Engineer: The target is the Fe-S protein maturation auxiliary factor SufT, from the Bacteroidota/Chlorobiota group.

Target sequence: MSRERTPKEQELFLKLKGVIDPELMVNIIDLGLVYDVKIDEEKNIIHVEMTLTSPGCPMGDMIMEDIKQLIINNYTEYEPDIQLIWNPPWTLENLTEDGKRFLNR

Starting minibinder sequence: MSRKARRLRRRLFRLLDRAEREASRDPKAFVKIGRKLARLFILFENGVYEVPEEDDENIDVSDVGDVSEFYYNAHIDAVNYVREILRRQ

Backbone model:
Amino acid sequence: MSRERTPKEQELFLKLKGVIDPELMVNIIDLGLVYDVKIDEEKNIIHVEMTLTSPGCPMGDMIMEDIKQLIINNYTEYEPDIQLIWNPPWTLENLTEDGKRFLNR
Amino acid sequence: MSRKARRLRRRLFRLLDRAEREASRDPKAFVKIGRKLARLFILFENGVYEVPEEDDENIDVSDVGDVSEFYYNAHIDAVNYVREILRRQ
Repeated sequence: MSRERTPKEQELFLKLKGVIDPELMVNIIDLGLVYDVKIDEEKNIIHVEMTLTSPGCPMGDMIMEDIKQLIINNYTEYEPDIQLIWNPPWTLENLTEDGKRFLNR
Repeated sequence: MSRKARRLRRRLFRLLDRAEREASRDPKAFVKIGRKLARLFILFENGVYEVPEEDDENIDVSDVGDVSEFYYNAHIDAVNYVREILRRQ
């Protein structure tokens, strides 16, 4: 069951289009790497659940650091918590229509 | 394994060999080859074997910026991972 994102969570989700997978040169939203964004207003923590296109995490640290910096710079009162998960595994079905176009270029 | 899959697999091994040759010689070429490898490997892993024919020998690096040591090492790890997976079939 998916939960409905708040307007702030939806805004952040869209801002994450600014984060690029440097191996594939496609943003992480259009790759479908971001599974969930949750803002904990009581603890001032922003949780991001994400995955990678390949196990072994060759670009994971760079991507996670870019997400962290985006949050720090745009949501200054919040601490980022970026969690890498592998279930469900990433497949080509995760791609948005734009992601499919970008990957085939 | 189908004919198209075998062809793509052979192409991936040729790109891996090329990446190994460029790794210490030309960091921008290495990164560009690594990007091509990553794209083609993901297609291969997901059963997509009909891919555009491209010139793997003439690598255009004009869109590759400065290659930091961190970024270079990440590509080393990516190339090693792809080779390991393909070796297992």

Analyst: Every structure and binding change here is a computational prediction, and none is measured.

Engineer: True or false: N46F would cost the starting binder some of its binding.

Analyst: True, binding is predicted to fall. N46, on the binder's second helix, rests against the target's L92. Phenylalanine offers that leucine more nonpolar surface, yet this variant has no reliable modelled placement, so the contacts cannot explain the loss. The starting design remains the current lead.

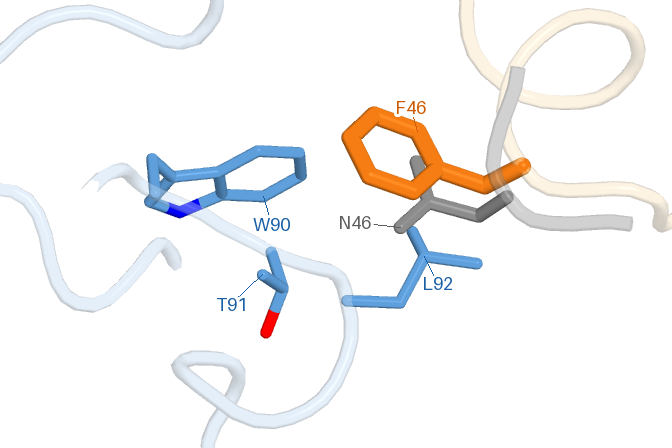
N46F beside the target's W90, T91 and L92, with the old side chain gray, the new one orange and target residues blue. Only one of the repeated predictions is pictured each time, with dashes for its possible hydrogen bonds; only those that persist from model to model count as bonds in the text.

Engineer: How does binding shift, if at all, with N46M/A74F?

Analyst: It shifts downward in the prediction. Besides changing the neighbor of the target's L92, this puts a large ring on the binder's third helix, where the small A74 lies against the target's M59. Crowding is conceivable, but the complex is too uncertain to show it, and neither substitution can be singled out.

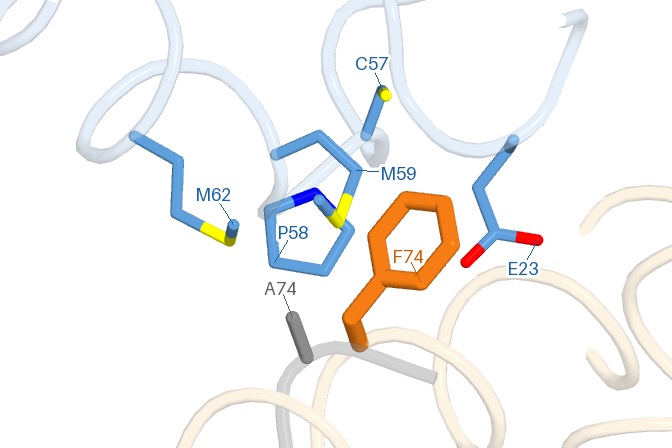
A74F with the target's E23, C57, P58, M59 and M62.

Engineer: What does A38V do to the strength of the complex?

Analyst: It is predicted to weaken it. A38, on the binder's second helix, sits against E23 in a target loop. Valine branches close to the backbone and suits helices less well than alanine. Either property could matter, though no dependable binding arrangement emerges to confirm that.

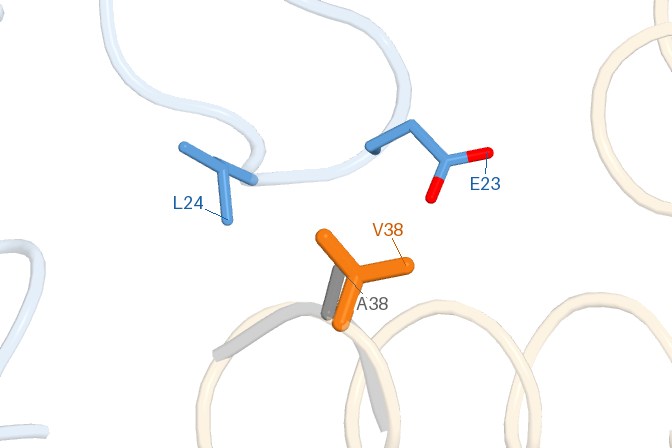
A38V near the target's E23 and L24.

Engineer: Would N46M alone strengthen the binder's grip?

Analyst: No, the modelled grip weakens. Flexible, nonpolar methionine seems a reasonable partner for the target's L92, but where the binder sits becomes unclear. The earlier pair therefore did not need A74F to lose ground.

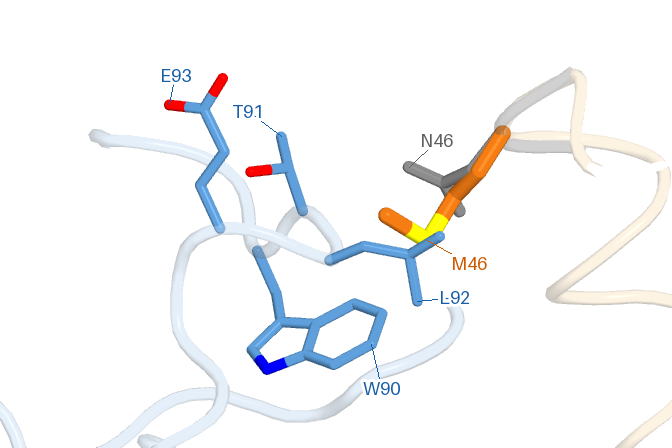
N46M laid onto the earlier design's pose, with the target's W90, T91, L92 and E93.

Engineer: Would A78G outcompete the current lead for the target?

Analyst: Yes, plausibly, and by a wide predicted margin. A78, on the binder's third helix, presses against the target's P58, whereas glycine only grazes P58 and E23. Meanwhile, the binder's L43 gains contact with the target's N104. Glycine usually destabilizes a helix, so I infer that removing the methyl group lets the whole binder settle better against the target. A78G is carried forward in the new lead.

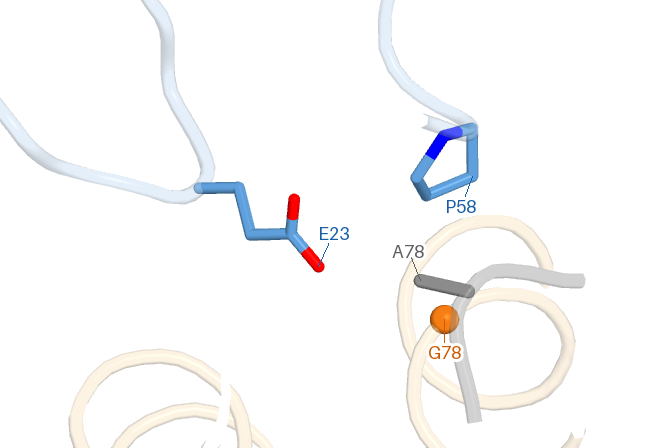
A78G with the target's E23 and P58.

Engineer: True or false: adding R39M/Y81Q would cost some binding.

Analyst: True, and the predicted loss is large. The binder's R39, on the second helix, lies against the target's L103, while Y81, on the third, covers the target's G56. Methionine drops the charge, and glutamine gives up a flat ring suited to lying over glycine. With no trustworthy structure for the variant, I cannot divide the blame.

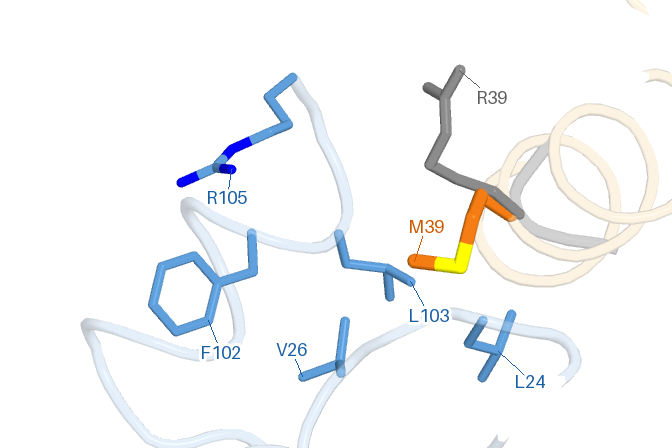
R39M laid onto the earlier design's pose, with the target's L24, V26, F102, L103 and R105.

Engineer: Which way does binding move with A38I/V51A?

Analyst: Sharply downward, by prediction. Isoleucine puts another branched side chain beside the target's E23, and alanine shortens a binder loop residue that only brushes the target's N104. The result echoes A38V, but the placement is unresolved and V51A may contribute.

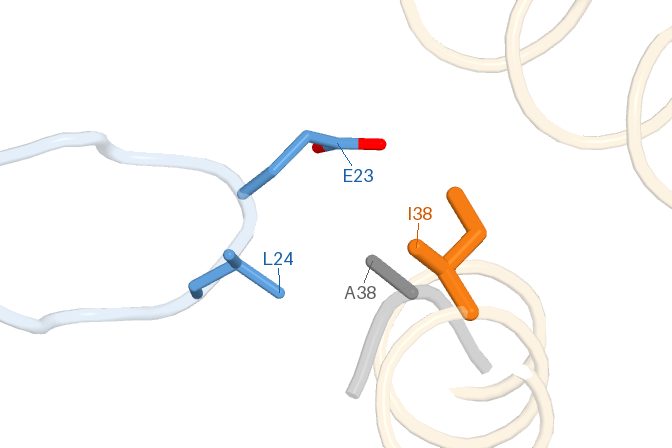
A38I near the target's E23 and L24.

Engineer: What does K4A do to the strength of the complex?

Analyst: It weakens it, according to the model. Position 4 is on the binder's first helix, and neither lysine nor alanine there keeps contact with the target. The binder's L43 does lose its contact with the target's N104, which suggests an indirect effect, but nothing local explains it.

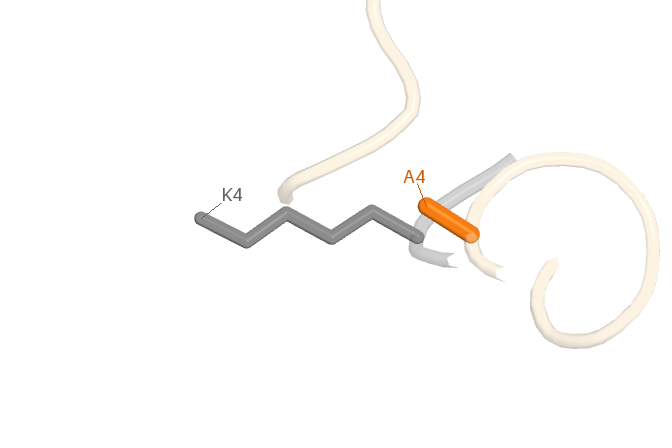
K4A, with no target residue close enough to be drawn.

Engineer: Would F70K/H75M tighten the binder's hold?

Analyst: Yes, predicted binding strengthens. Both positions are on the binder's third helix. F70 lies against the target's M62, which lysine touches only lightly. M75 keeps the histidine's contacts with the target's E23 and M59, and the binder's A74 now reaches the target's P58. Pliable methionine may fit against M59 better than a polar ring does, but neither substitution appears alone, so the credit is shared. Both join A78G in the current lead.

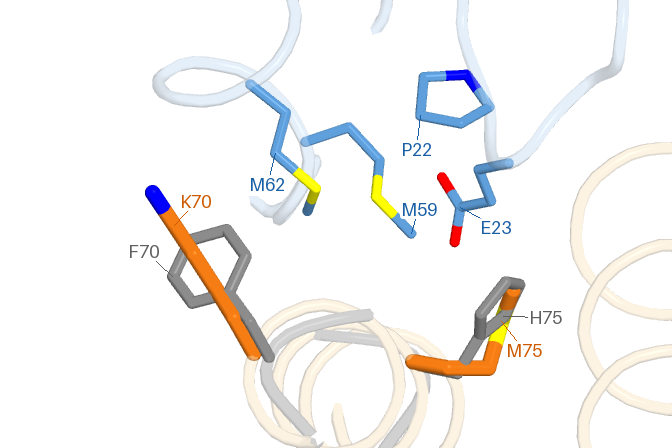
H75M and F70K with the target's P22, E23, M59 and M62.

Engineer: Would E50Y beat the current lead in competition for the target?

Analyst: No, it would be expected to lose. E50, in a binder loop, makes a backbone hydrogen bond to the target's N104. Tyrosine holds no steady contact, and the binder's nearby P52 loses touch with the target's R105. Since the bond uses the backbone, glutamate may help indirectly by favoring a suitable loop shape.

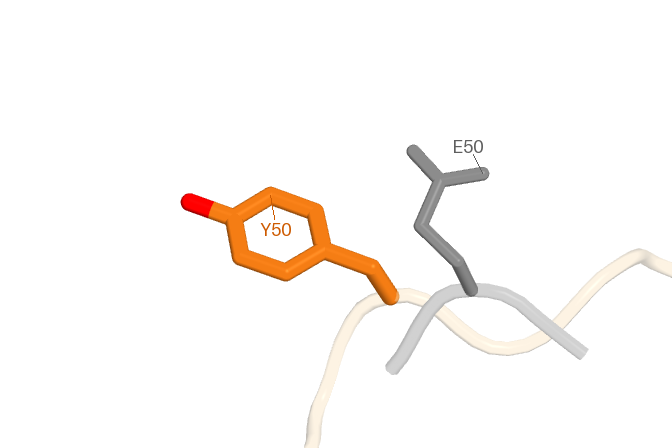
E50Y, with no target residue near enough to be shown.

Engineer: True or false: N46F, made on the current lead, would cost some binding.

Analyst: False; it gains predicted binding. Asparagine contacts just the target's L92, while phenylalanine spreads across W90, T91 and L92, a largely nonpolar patch that suits an aromatic ring. The same substitution hurts the starting design, so its value apparently depends on the rest of the binder. Perhaps A78G/F70K/H75M seats the helices so that the ring can use this patch. N46F is carried forward.

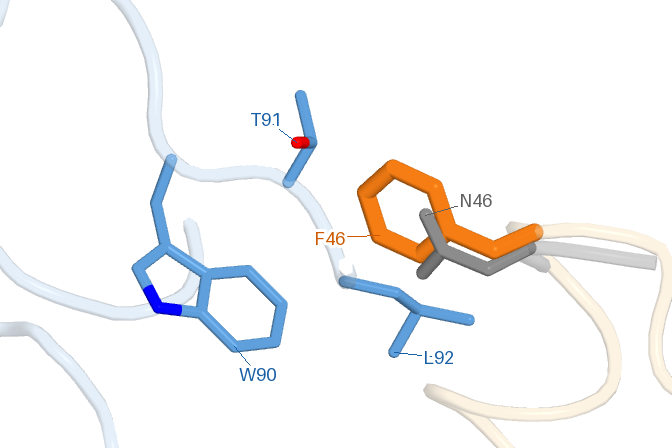
N46F against the target's W90, T91 and L92.

Engineer: How does binding respond to E50L/G78Y?

Analyst: The prediction shifts far downward. Leucine loses the binder loop's hydrogen bond to the target's N104. Y78 makes fuller contact with the target's E23 and P58 than glycine does, and the binder's D77 also reaches P58. However, the binder's I42 loses the target's L24 and T53, and M75 loses E23. The tyrosine may prop the surfaces apart, consistent with glycine beating alanine here, though E50L could account for part of the loss.

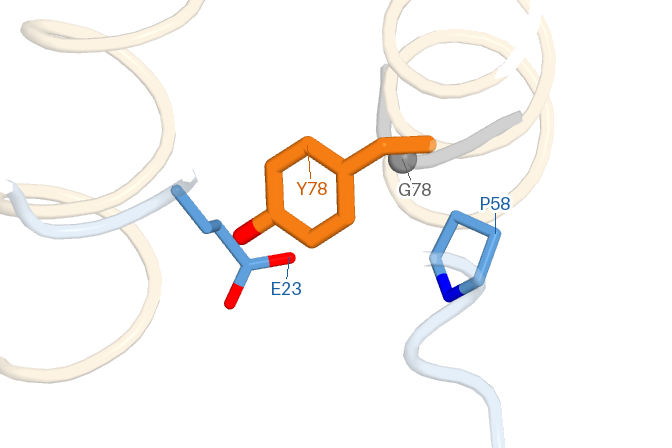
G78Y with the target's E23 and P58.

Engineer: What effect does F46W have on the complex?

Analyst: It greatly weakens the modelled complex. The binder's F46 already covers the target's W90, T91 and L92. Tryptophan is larger and adds a polar NH, so it may not fit the same space. That is an inference, since the variant has no convincing docked arrangement.

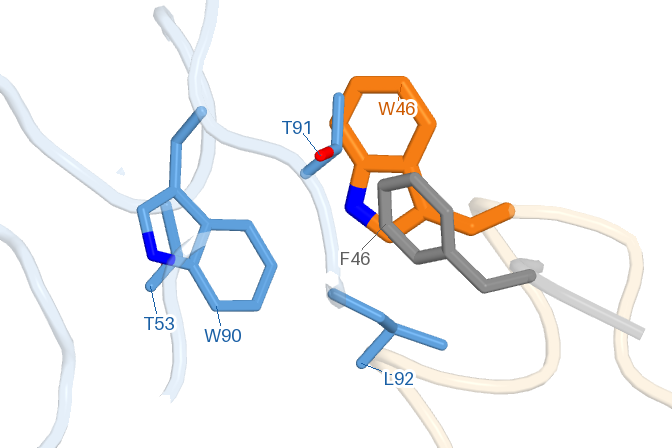
F46W with the target's T53, W90, T91 and L92.

Engineer: Would R39S strengthen the grip?

Analyst: No, the expected grip is much weaker. The binder's R39 contacts the target's L103 but also sits near its positively charged R105. Serine removes that potential repulsion along with the long chain that reaches L103. The modelled placement becomes unreliable. Arginine seems worth its awkward charge, though length may not be the whole reason, as the variant containing R39M also fares badly.

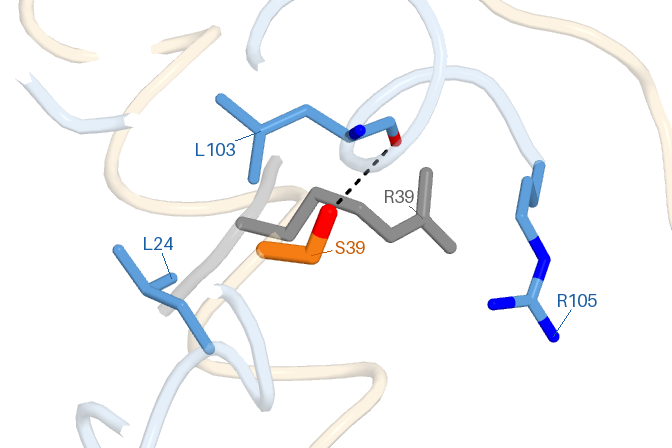
R39S with the target's L24, L103 and R105.

Engineer: Would R35F/A74H outcompete the current lead?

Analyst: No, it is predicted to lose heavily. R35, on the binder's second helix, lies along the target's M25, and A74 sits against the target's M59. Rigid rings replace both a flexible chain and a small methyl group. Either could disturb the fit, and the structure is too doubtful to say which.

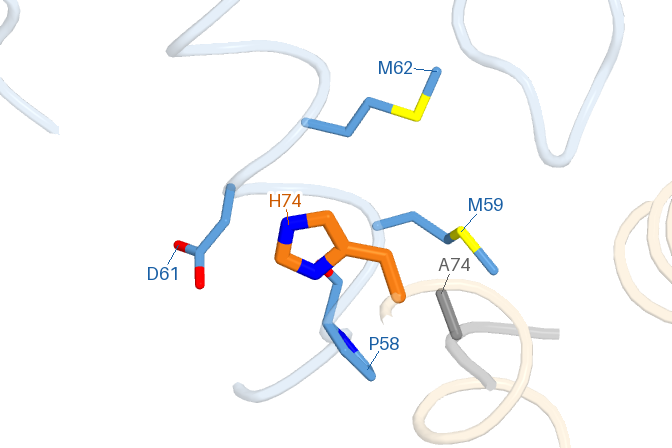
A74H with the target's P58, M59, D61 and M62.

Engineer: True or false: R35K would give up some binding.

Analyst: True, a great deal of predicted binding is lost. Lysine keeps the positive charge, so charge alone seems insufficient. Arginine's reach and flat guanidinium group may suit the target's M25, but there is no credible new arrangement to compare.

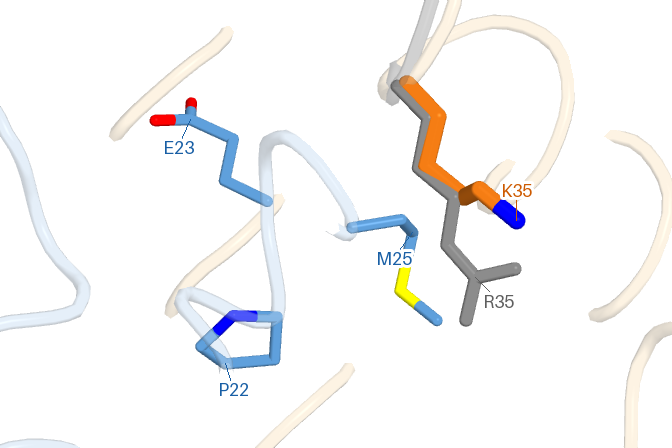
R35K laid onto the earlier design's pose, with the target's P22, E23 and M25.

Engineer: Does binding shift with A38F?

Analyst: It shifts steeply downward in the model. Phenylalanine still contacts the target's E23, and new hydrogen bonds link the binder's R39 to the backbone of the target's R105, and its Y81 to the target's S54. But the binder's I42 loses the target's L24 and T53, and M75 loses E23, just as with E50L/G78Y. Bulk here appears to displace packing that matters more than the added bonds.

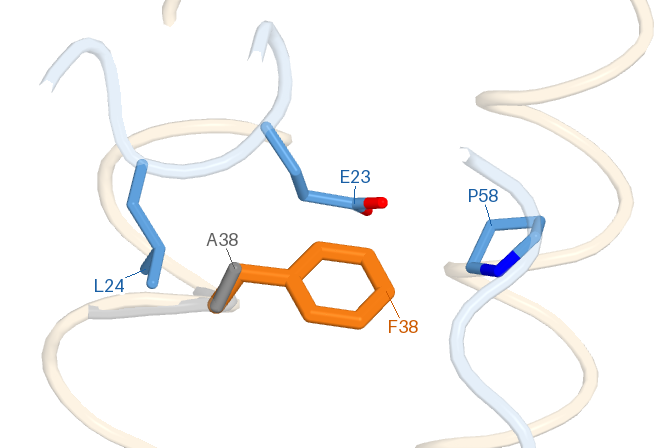
A38F with the target's E23, L24 and P58.

Engineer: What does A38L/V51L do to the strength of the complex?

Analyst: It is predicted to weaken it severely. Leucine enlarges both the binder residue facing the target's E23 and the loop residue skimming its N104. The binder's position is uncertain, and V51L is not isolated. Still, leucine favors helices, so size is a better common explanation than helix preference for the losses at position 38.

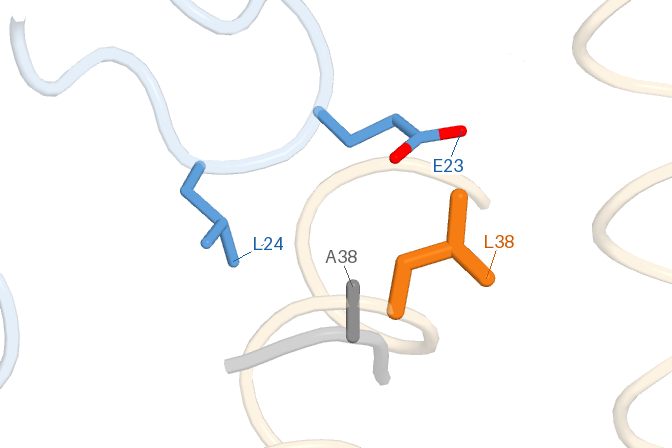
A38L near the target's E23 and L24.

Engineer: Which design comes out best overall?

Analyst: The one carrying N46F/F70K/H75M/A78G. Its predicted binding is far better than the starting design's, and its interface is modelled with confidence.

Final sequence: MSRKARRLRRRLFRLLDRAEREASRDPKAFVKIGRKLARLFILFEFGVYEVPEEDDENIDVSDVGDVSEKYYNAMIDGVNYVREILRRQ

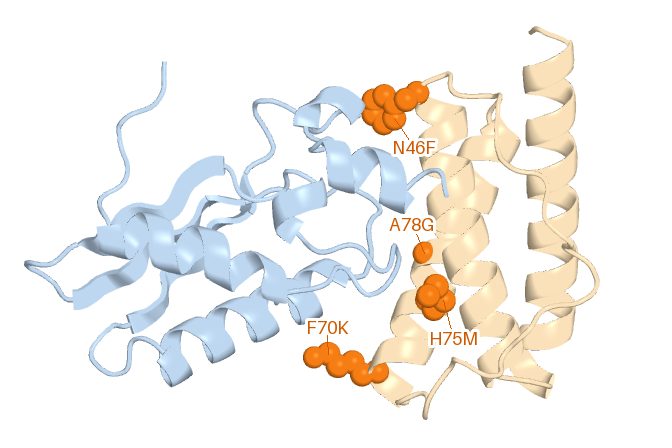
The whole final complex, with the target pale blue, the binder pale orange and side chains that differ from the start as orange spheres.

Engineer: What does this target want from a binder?

Analyst: The predictions favor close, largely nonpolar packing from the second and third helices. On the second, they favor arginine at 35 and 39 against the target's M25 and L103, and I42 against its L24, T53 and W90. L43 meets the target's L103 and N104. Phenylalanine at 46 suits the target's W90 to L92 patch, but only in the improved background. In the binder's loop, E50 and P52 hold the target's N104 and R105.

On the third helix, K70 and M75 are favored as a pair, facing the target's M62 and M59 respectively. The binder's Y71, never varied, hydrogen bonds to the backbone of the target's P22 and contacts both methionines, while Y81 covers the target's G56.

Small residues are favored near the target's E23, P58 and M59: alanine at binder position 38, glycine at 78 and, less certainly, alanine at 74. The predictions argue against bulk at those sites, tryptophan at 46, replacing R35, R39 or E50, and any new contact gained at the expense of I42's packing.